Mutations in a minibinder against an Enterococcus MGA HTH domain-containing protein

The target was the M protein trans-acting positive regulator (MGA) HTH domain-containing protein from Enterococcus.

Target sequence: MNVKGKRMMLDNLLESKVRNKVLIFMILFNNNVLHLDKMSTYLNISDVYLKYLVTELNQLLQGKARIQFQKNKHLKLIMAKNVNYLEIIHQIYGESIIL

Starting minibinder sequence: MTLEEYEQALRQLQARKEELKRAGASAKTKAEITEALSDVMKVIAGAVNIISDNEGTGADKLINEAKALIDEAFNLFLELYRLL

Predicted starting complex, target first:
């Protein structure tokens, strides 16, 4: 495996994680609140991995948005005023290119 | 809207993406890309609602088709996003 093939493999791994993070945000932006089990089913990931991704999203988006773990296993998106959803997607996507 | 209607909307947005790709950089084109991005997000939301409405009903084919639509719409979203 040459350097070019190694970079493609790393890019695929980051794209999968970033893809899930962007989808979590998009679904919650449109639905506002969603049961955690429904989200994990839609993404075809475990509840444990979903919670991990939400935790990373909350660290990344501090000050702009937060995904709150609510009672009864629901996820709720809270966005700061004056924050455009494309700014959030740009920030999530920028995380992947830091490598 | 039905799944078929969302699928048609996505095909129209895919054609729109090709037009925007050829149009080149301008403030007008960026506004049109932003509008297309919003429309793709609506398709994703619609497909999620179809899955939610049909969960546990035995409509596995419809649910799988809606999941495929989400994947297609997400790929189109990224393509449009890269044009900004």
């Amino acid at each position: 495996m040459n350097v070019k093939g190694k970079r493609m493999m790393l890019d695929n791994l980051l794209e999968s994680k970033v893809r899930n993070k962007v989808l979590i945000f998009m679904i919650l932006f449109n639905n506002n609140v969603l049961h955690l089990d429904k989200m994990s089913t839609y993404l075809n990931i475990s509840d444990v991995y979903l919670k991990y991704l939400v935790t990373e999203l909350n660290q990344l988006l501090q000050g702009k948005a937060r995904i709150q773990f609510q009672k009864n296993k629901h996820l709720k998106l809270i966005m700061a005023k004056n924050v455009n959803y494309l700014e959030i997607i740009h920030q999530i996507y920028g995380e992947s290119i830091i490598l | 809207m039905t799944l078929e209607e969302y699928e048609q909307a996505l095909r129209q947005l895919q054609a729109r993406k090709e037009e925007l790709k050829r149009a080149g950089a301008s403030a007008k084109t960026k506004a049109e890309i932003t509008e297309a991005l919003s429309d793709v997000m609506k398709v994703i939301a619609g497909a999620v609602n179809i899955i939610s409405d049909n969960e546990g009903t035995g409509a596995d084919k419809l649910i799988n088709e809606a999941k495929a639509l989400i994947d297609e719409a997400f790929n189109l979203f990224l393509e449009l996003y890269r044009l900004l």

All structures and effects on binding described here were estimates from structure prediction, and none was measured.

Against the starting binder, which served as the first template, I70->W/D71->E was predicted to bind far worse. In the binder's third helix, I70 had grazed target L23, and D71 had formed a salt bridge with target R19. The variant had no reliable pose. Tryptophan may have been too bulky, or the longer acid may have been misplaced, but the two effects could not be separated.

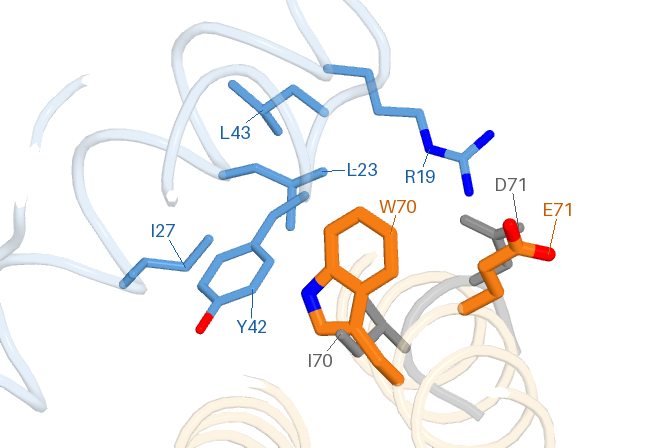
I70->W/D71->E near target R19, L23 and Y42, with old side chains in gray, new ones in orange and target residues in blue. In every panel, a dashed line is a polar contact in that particular model; the text counts only contacts that most of the models share.

When V48->Y/S52->F was introduced into the binder's second helix, predicted binding improved. V48 had packed against target I27 and Y42. The tyrosine kept these contacts, reached target L34 and M39, and hydrogen-bonded to the M39 backbone, suggesting that it filled space valine had left empty. S52 had only brushed target K38 and Y42, whereas F52 rested against K38. The backbone of binder T34 also gained a hydrogen bond to target Y85. Both mutations entered the template.

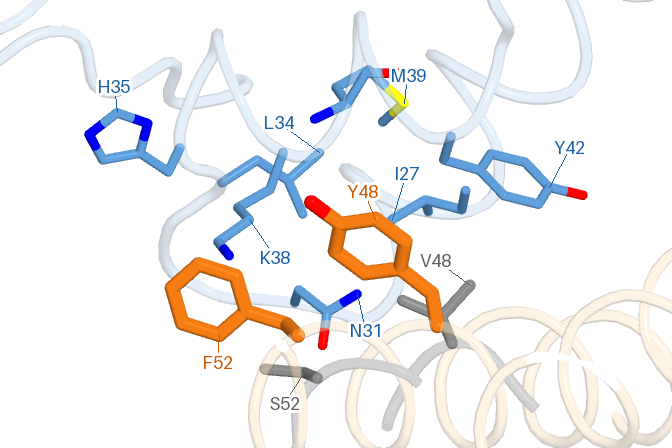
V48->Y/S52->F among target I27, L34, K38, M39 and Y42.

The predicted affinity of N75->E/Y81->M was severely compromised. Binder N75 had scarcely touched target R19, but Y81 had both packed against and hydrogen-bonded to target H90. No dependable pose emerged. Methionine lacks the ring and hydroxyl behind those contacts, which made it the likelier cause, although neither mutation was tested alone.

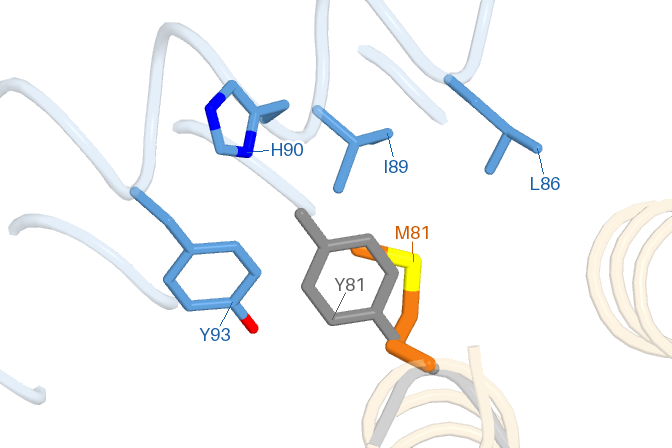
Y81->M near target I89, H90 and Y93, with the variant laid onto the template's pose.

It seemed from the prediction that the F77->L variant bound much less strongly than the template. F77, in the binder's third helix, had lain against target M26 and I89, and with leucine the complex could not be modelled with confidence. Since leucine is also hydrophobic, this patch probably required the size or flat face of the ring.

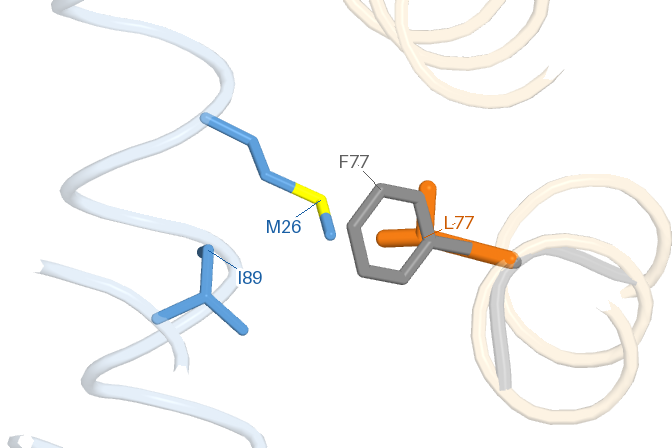
F77->L beside target M26 and I89, with the variant laid onto the template's pose.

Relative to the template, M41->R/A45->L was far worse in computed binding. Binder M41 had packed against target M26, F29 and Y85, and arginine retained F29 and Y85 but lost M26. Binder A45 had touched target N30, while leucine also reached M26, as did binder I44. The backbone hydrogen bonds from binder T34 and S38 to target Y85 disappeared, along with Y48's contact with target L34. A charge in a hydrophobic site and extra bulk one turn away may together have displaced the second helix.

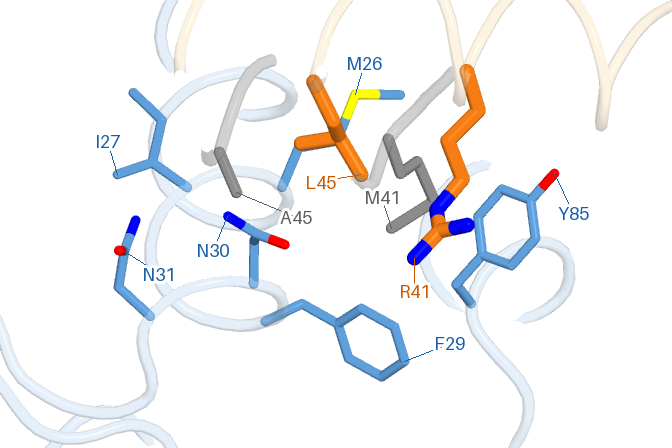
M41->R/A45->L near target M26, F29, N30 and Y85.

With A45->V/Y81->E in the binder, binding was expected to weaken greatly. Valine put a branched side chain where alanine had sat against target N30, and glutamate removed the ring and hydroxyl that had engaged target H90. The variant could not be placed reliably. This agreed with a need for tyrosine at position 81, though valine could also have contributed.

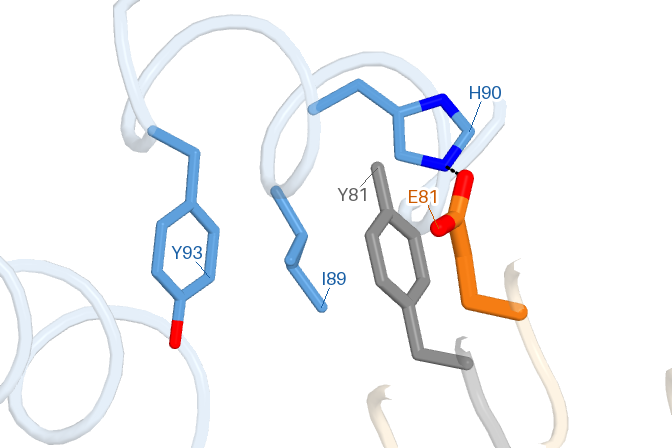
Y81->E near target I89, H90 and Y93.

For F74->V, the modelled affinity fell sharply. F74, in the binder's third helix, had spread across target R19, V22, L23 and M26, and the valine variant yielded no trustworthy complex. Valine was presumably too short to cover this patch, and its branching close to the backbone also suits helices poorly.

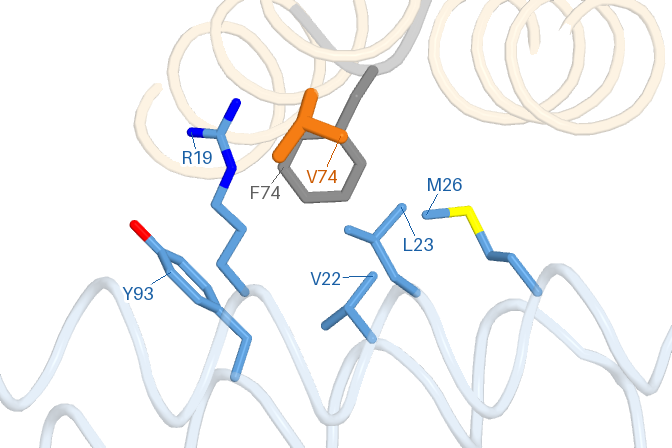
F74->V facing target R19, V22, L23 and M26.

The Y48->F/K67->A variant appeared, in the model, to bind about as strongly as the template, which was retained. Phenylalanine kept the packing against target I27, L34 and Y42 and touched K38, but lost the contact and hydrogen bond with M39. Binder K67 had leaned on target Y42, whereas alanine made no consistent contact. The ring at position 48 therefore seemed to matter more than its hydroxyl.

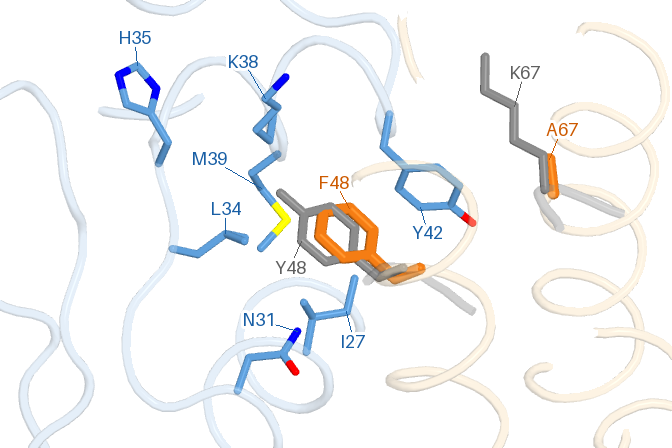
Y48->F/K67->A near target I27, L34, K38, M39 and Y42.

Set against the template, M41->L/L78->I gave far worse predicted binding. Binder M41 had fitted against target M26, F29 and Y85, and L78 against target Y93. No convincing pose remained. Both mutations preserved hydrophobicity, so shape was the probable problem, either through the loss of methionine's flexible reach or through the altered branching at position 78.

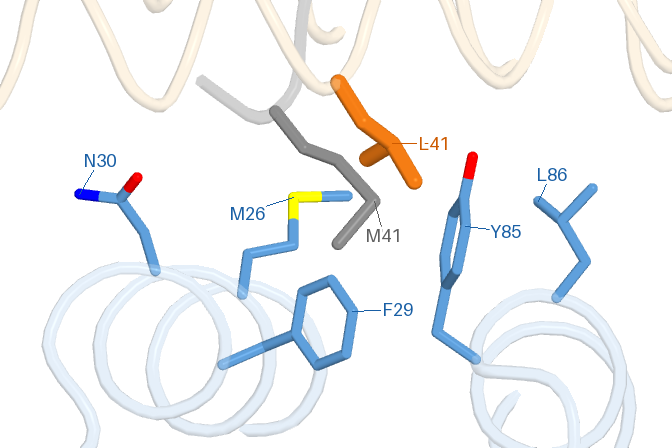
M41->L near target M26, F29 and Y85.

When A45->L was introduced alone, predicted binding weakened. Leucine added target M26 and I27 to alanine's contact with N30, while binder Y48 gained target L23 and F52 gained target Y42. However, the hydrogen bonds from binder N49 to target N31 and from T34 to target Y85 were lost, as was Y48's packing against target L34. The larger side chain apparently shifted the helix at a cost exceeding the value of its new contacts. The milder decline than with M41->R/A45->L implied that arginine had done additional harm.

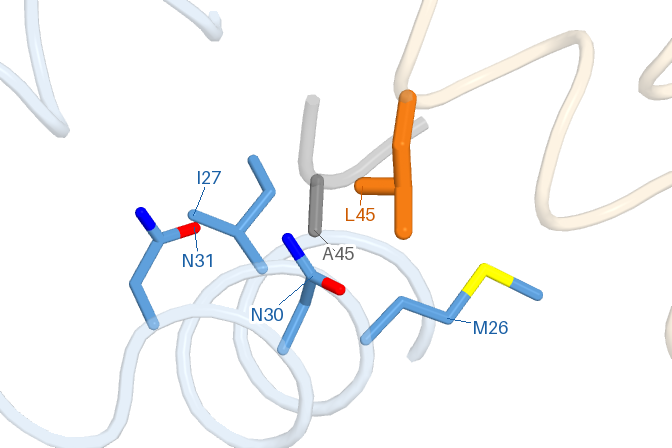
A45->L beside target M26, I27, N30 and N31.

The expected affinity of L37->R was heavily compromised. L37, in the binder's second helix, had made a hydrophobic contact with target L86, and the arginine variant had no credible pose. A long, charged side chain was probably a poor partner for this nonpolar surface.

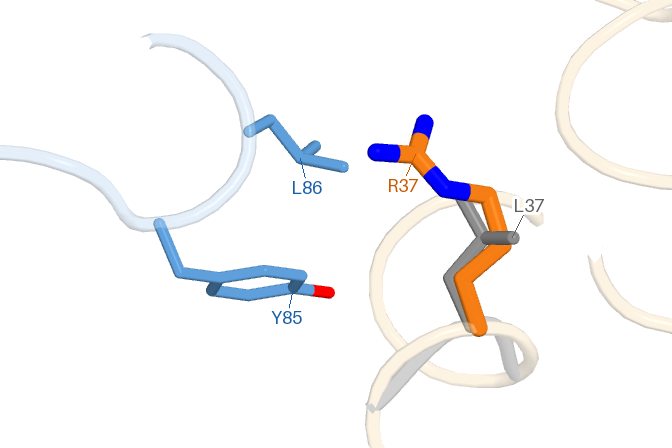
L37->R near target Y85 and L86, with the variant laid onto the template's pose.

The prediction suggested that the M41->H/N75->W variant bound much more weakly than the template. Histidine placed a rigid, polar ring where methionine had met target M26, F29 and Y85, and tryptophan added bulk where asparagine had skimmed target R19. The binding mode became uncertain. Every replacement of M41 had now accompanied a large predicted loss, though always alongside another mutation.

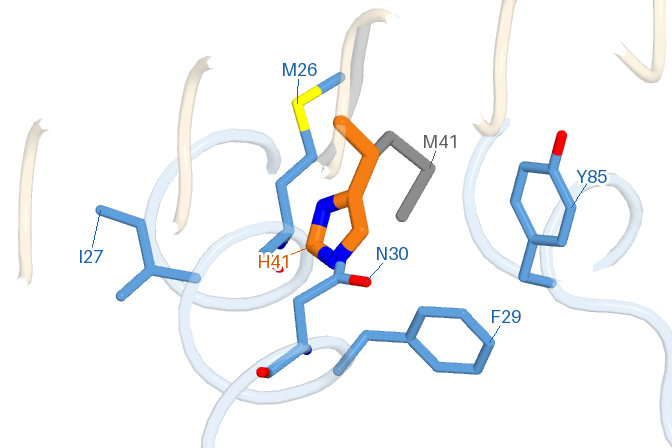
M41->H near target M26, F29 and Y85, with the variant laid onto the template's pose.

Compared with the template, I70->Y was far worse in modelled binding. Binder I70 packed against target Y42 in this template, and the tyrosine variant produced no reliable complex. Together with the earlier design containing tryptophan, this suggested that there was little room for a large aromatic side chain here.

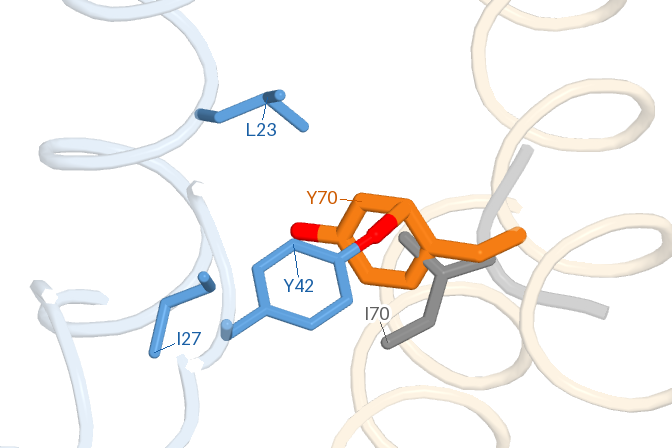
I70->Y near target L23, I27 and Y42.

With S26->A introduced into the binder's first helix, binding was predicted to improve greatly. Neither serine nor alanine made a consistent contact with the target, so the contacts did not explain the gain. Alanine favors helices more than serine does and may have steadied the binder's own fold. The mutation was carried into the template.

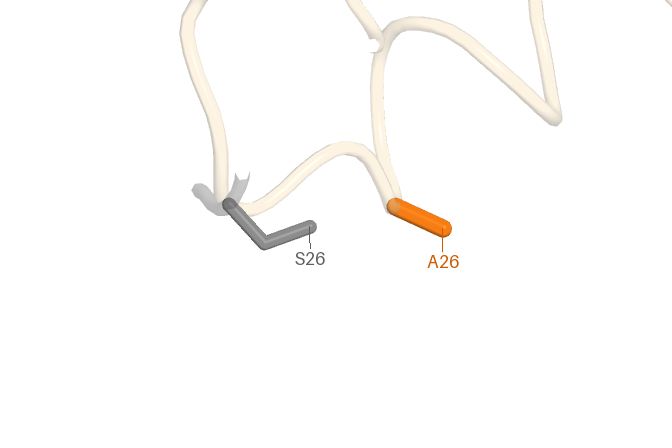
S26->A, with the old binder laid onto the new pose and no target residue close enough to be drawn.

The computed affinity of F52->S, which restored the starting residue, was improved. The phenylalanine had packed against target H35 and K38. Serine instead formed a backbone hydrogen bond with K38, and binder E55 gained a hydrogen bond to target T41. Removing the ring may have let this end of the second helix settle against polar partners. This design became the template, and it suggested that the earlier gain from V48->Y/S52->F had come mainly from the tyrosine.

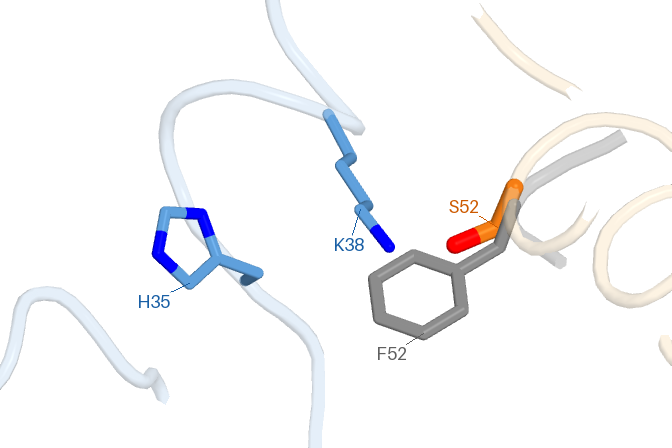
F52->S beside target H35 and K38.

In the prediction, the F74->L variant seemed to bind about as strongly as the template. Leucine maintained the packing against target R19, L23 and M26 but lost V22. The contacts of binder T34 and S38 with target Y85 also lapsed, as did the hydrogen bond from E55 to target T41. Leucine, being longer than valine, apparently covered enough of the patch, although valine had been tested on an earlier template. F74 was kept.

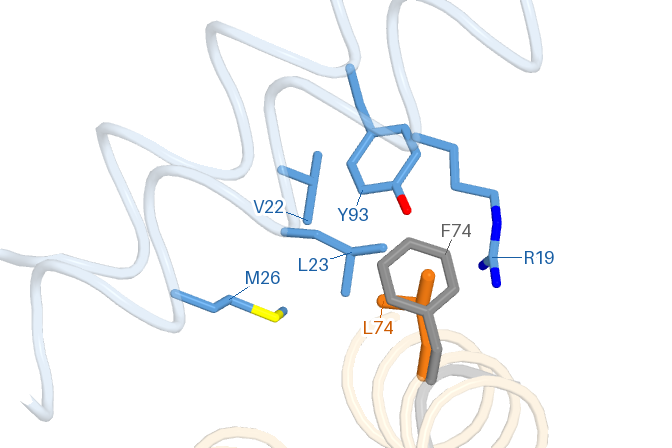
F74->L facing target R19, V22, L23 and M26.

Judged against the template, I70->L/F77->D was predicted to be far worse. Binder I70 had rested on target Y42, and F77 on target M26 and I89. The variant lacked a dependable pose. Aspartate removed the ring that leucine had already failed to replace and brought a charge to a hydrophobic patch, so it was the likelier cause. The effect of leucine at position 70 remained unknown.

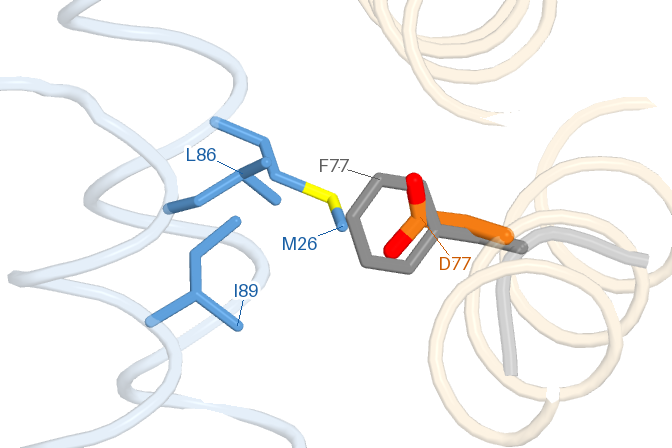
F77->D near target M26 and I89, with the variant laid onto the template's pose.

When D71->E/L78->R was introduced, predicted binding stayed about the same, and the template was unchanged. The salt bridge from position 71 to target R19 faded to a marginal contact, as did the packing of position 78 against target Y93, while binder Y81 gained a contact with target I89. Neither weakened interaction appeared essential in this template. That pointed toward tryptophan as the main problem in I70->W/D71->E.

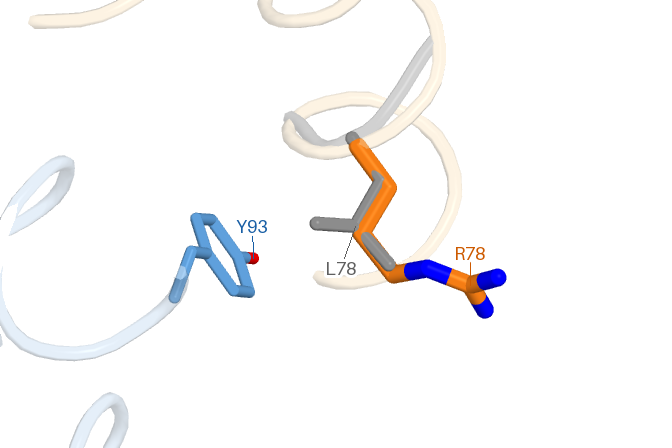
L78->R beside target Y93.

The predicted affinity of I44->G/D71->G was greatly reduced. Binder I44 had lightly touched target M26, L23 and I27, and D71 had paired with target R19. No well-defined pose was obtained. Because the salt bridge had seemed dispensable, a plausible explanation was that glycine destabilized the two binding helices or left a cavity at position 44.

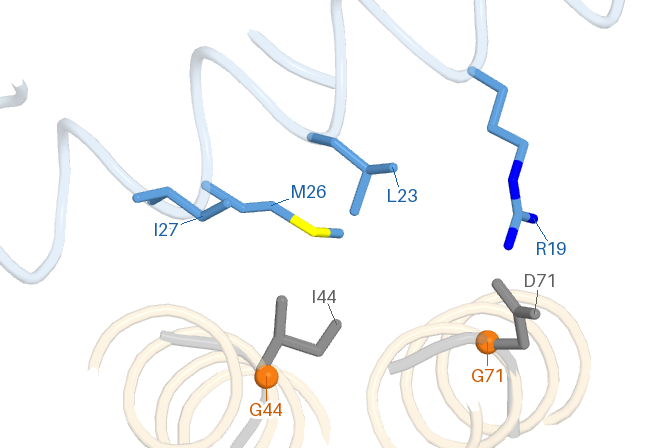
I44->G/D71->G near target R19, L23, M26 and I27, with the variant laid onto the template's pose.

The best design differed from the starting binder only by S26->A/V48->Y. It had a confidently modelled interface and far better predicted binding than the start.

Final minibinder sequence: MTLEEYEQALRQLQARKEELKRAGAAAKTKAEITEALSDVMKVIAGAYNIISDNEGTGADKLINEAKALIDEAFNLFLELYRLL

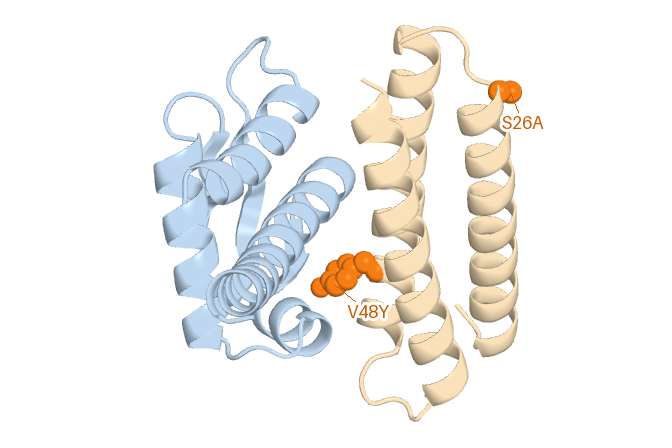
The whole final complex, with the target in pale blue, the binder in pale orange and the side chains that differ from the start as orange spheres.

Overall, the predictions favored a binder whose second and third helices covered the hydrophobic surface around target M26 with closely fitting side chains. They supported phenylalanine at binder position 77 against target M26 and I89, phenylalanine or leucine at 74 against target L23 and M26, an aromatic ring at 48 between target I27 and Y42, and leucine at 37 near target L86. Methionine at 41, against target M26, F29 and Y85, and tyrosine at 81, against target H90, also appeared important, although that evidence came only from paired mutations. Small residues were preferred at 45, opposite target N30, and at 52, beside target K38, and alanine was favored at 26, away from the interface.

The predictions tolerated the loss of the hydroxyl at binder position 48, of the lysine at 67 and of the salt bridge to target R19. They argued against charges at 37, 41 and 77, large aromatics at 70, added bulk at 45, valine at 74, and glycines placed together at 44 and 71.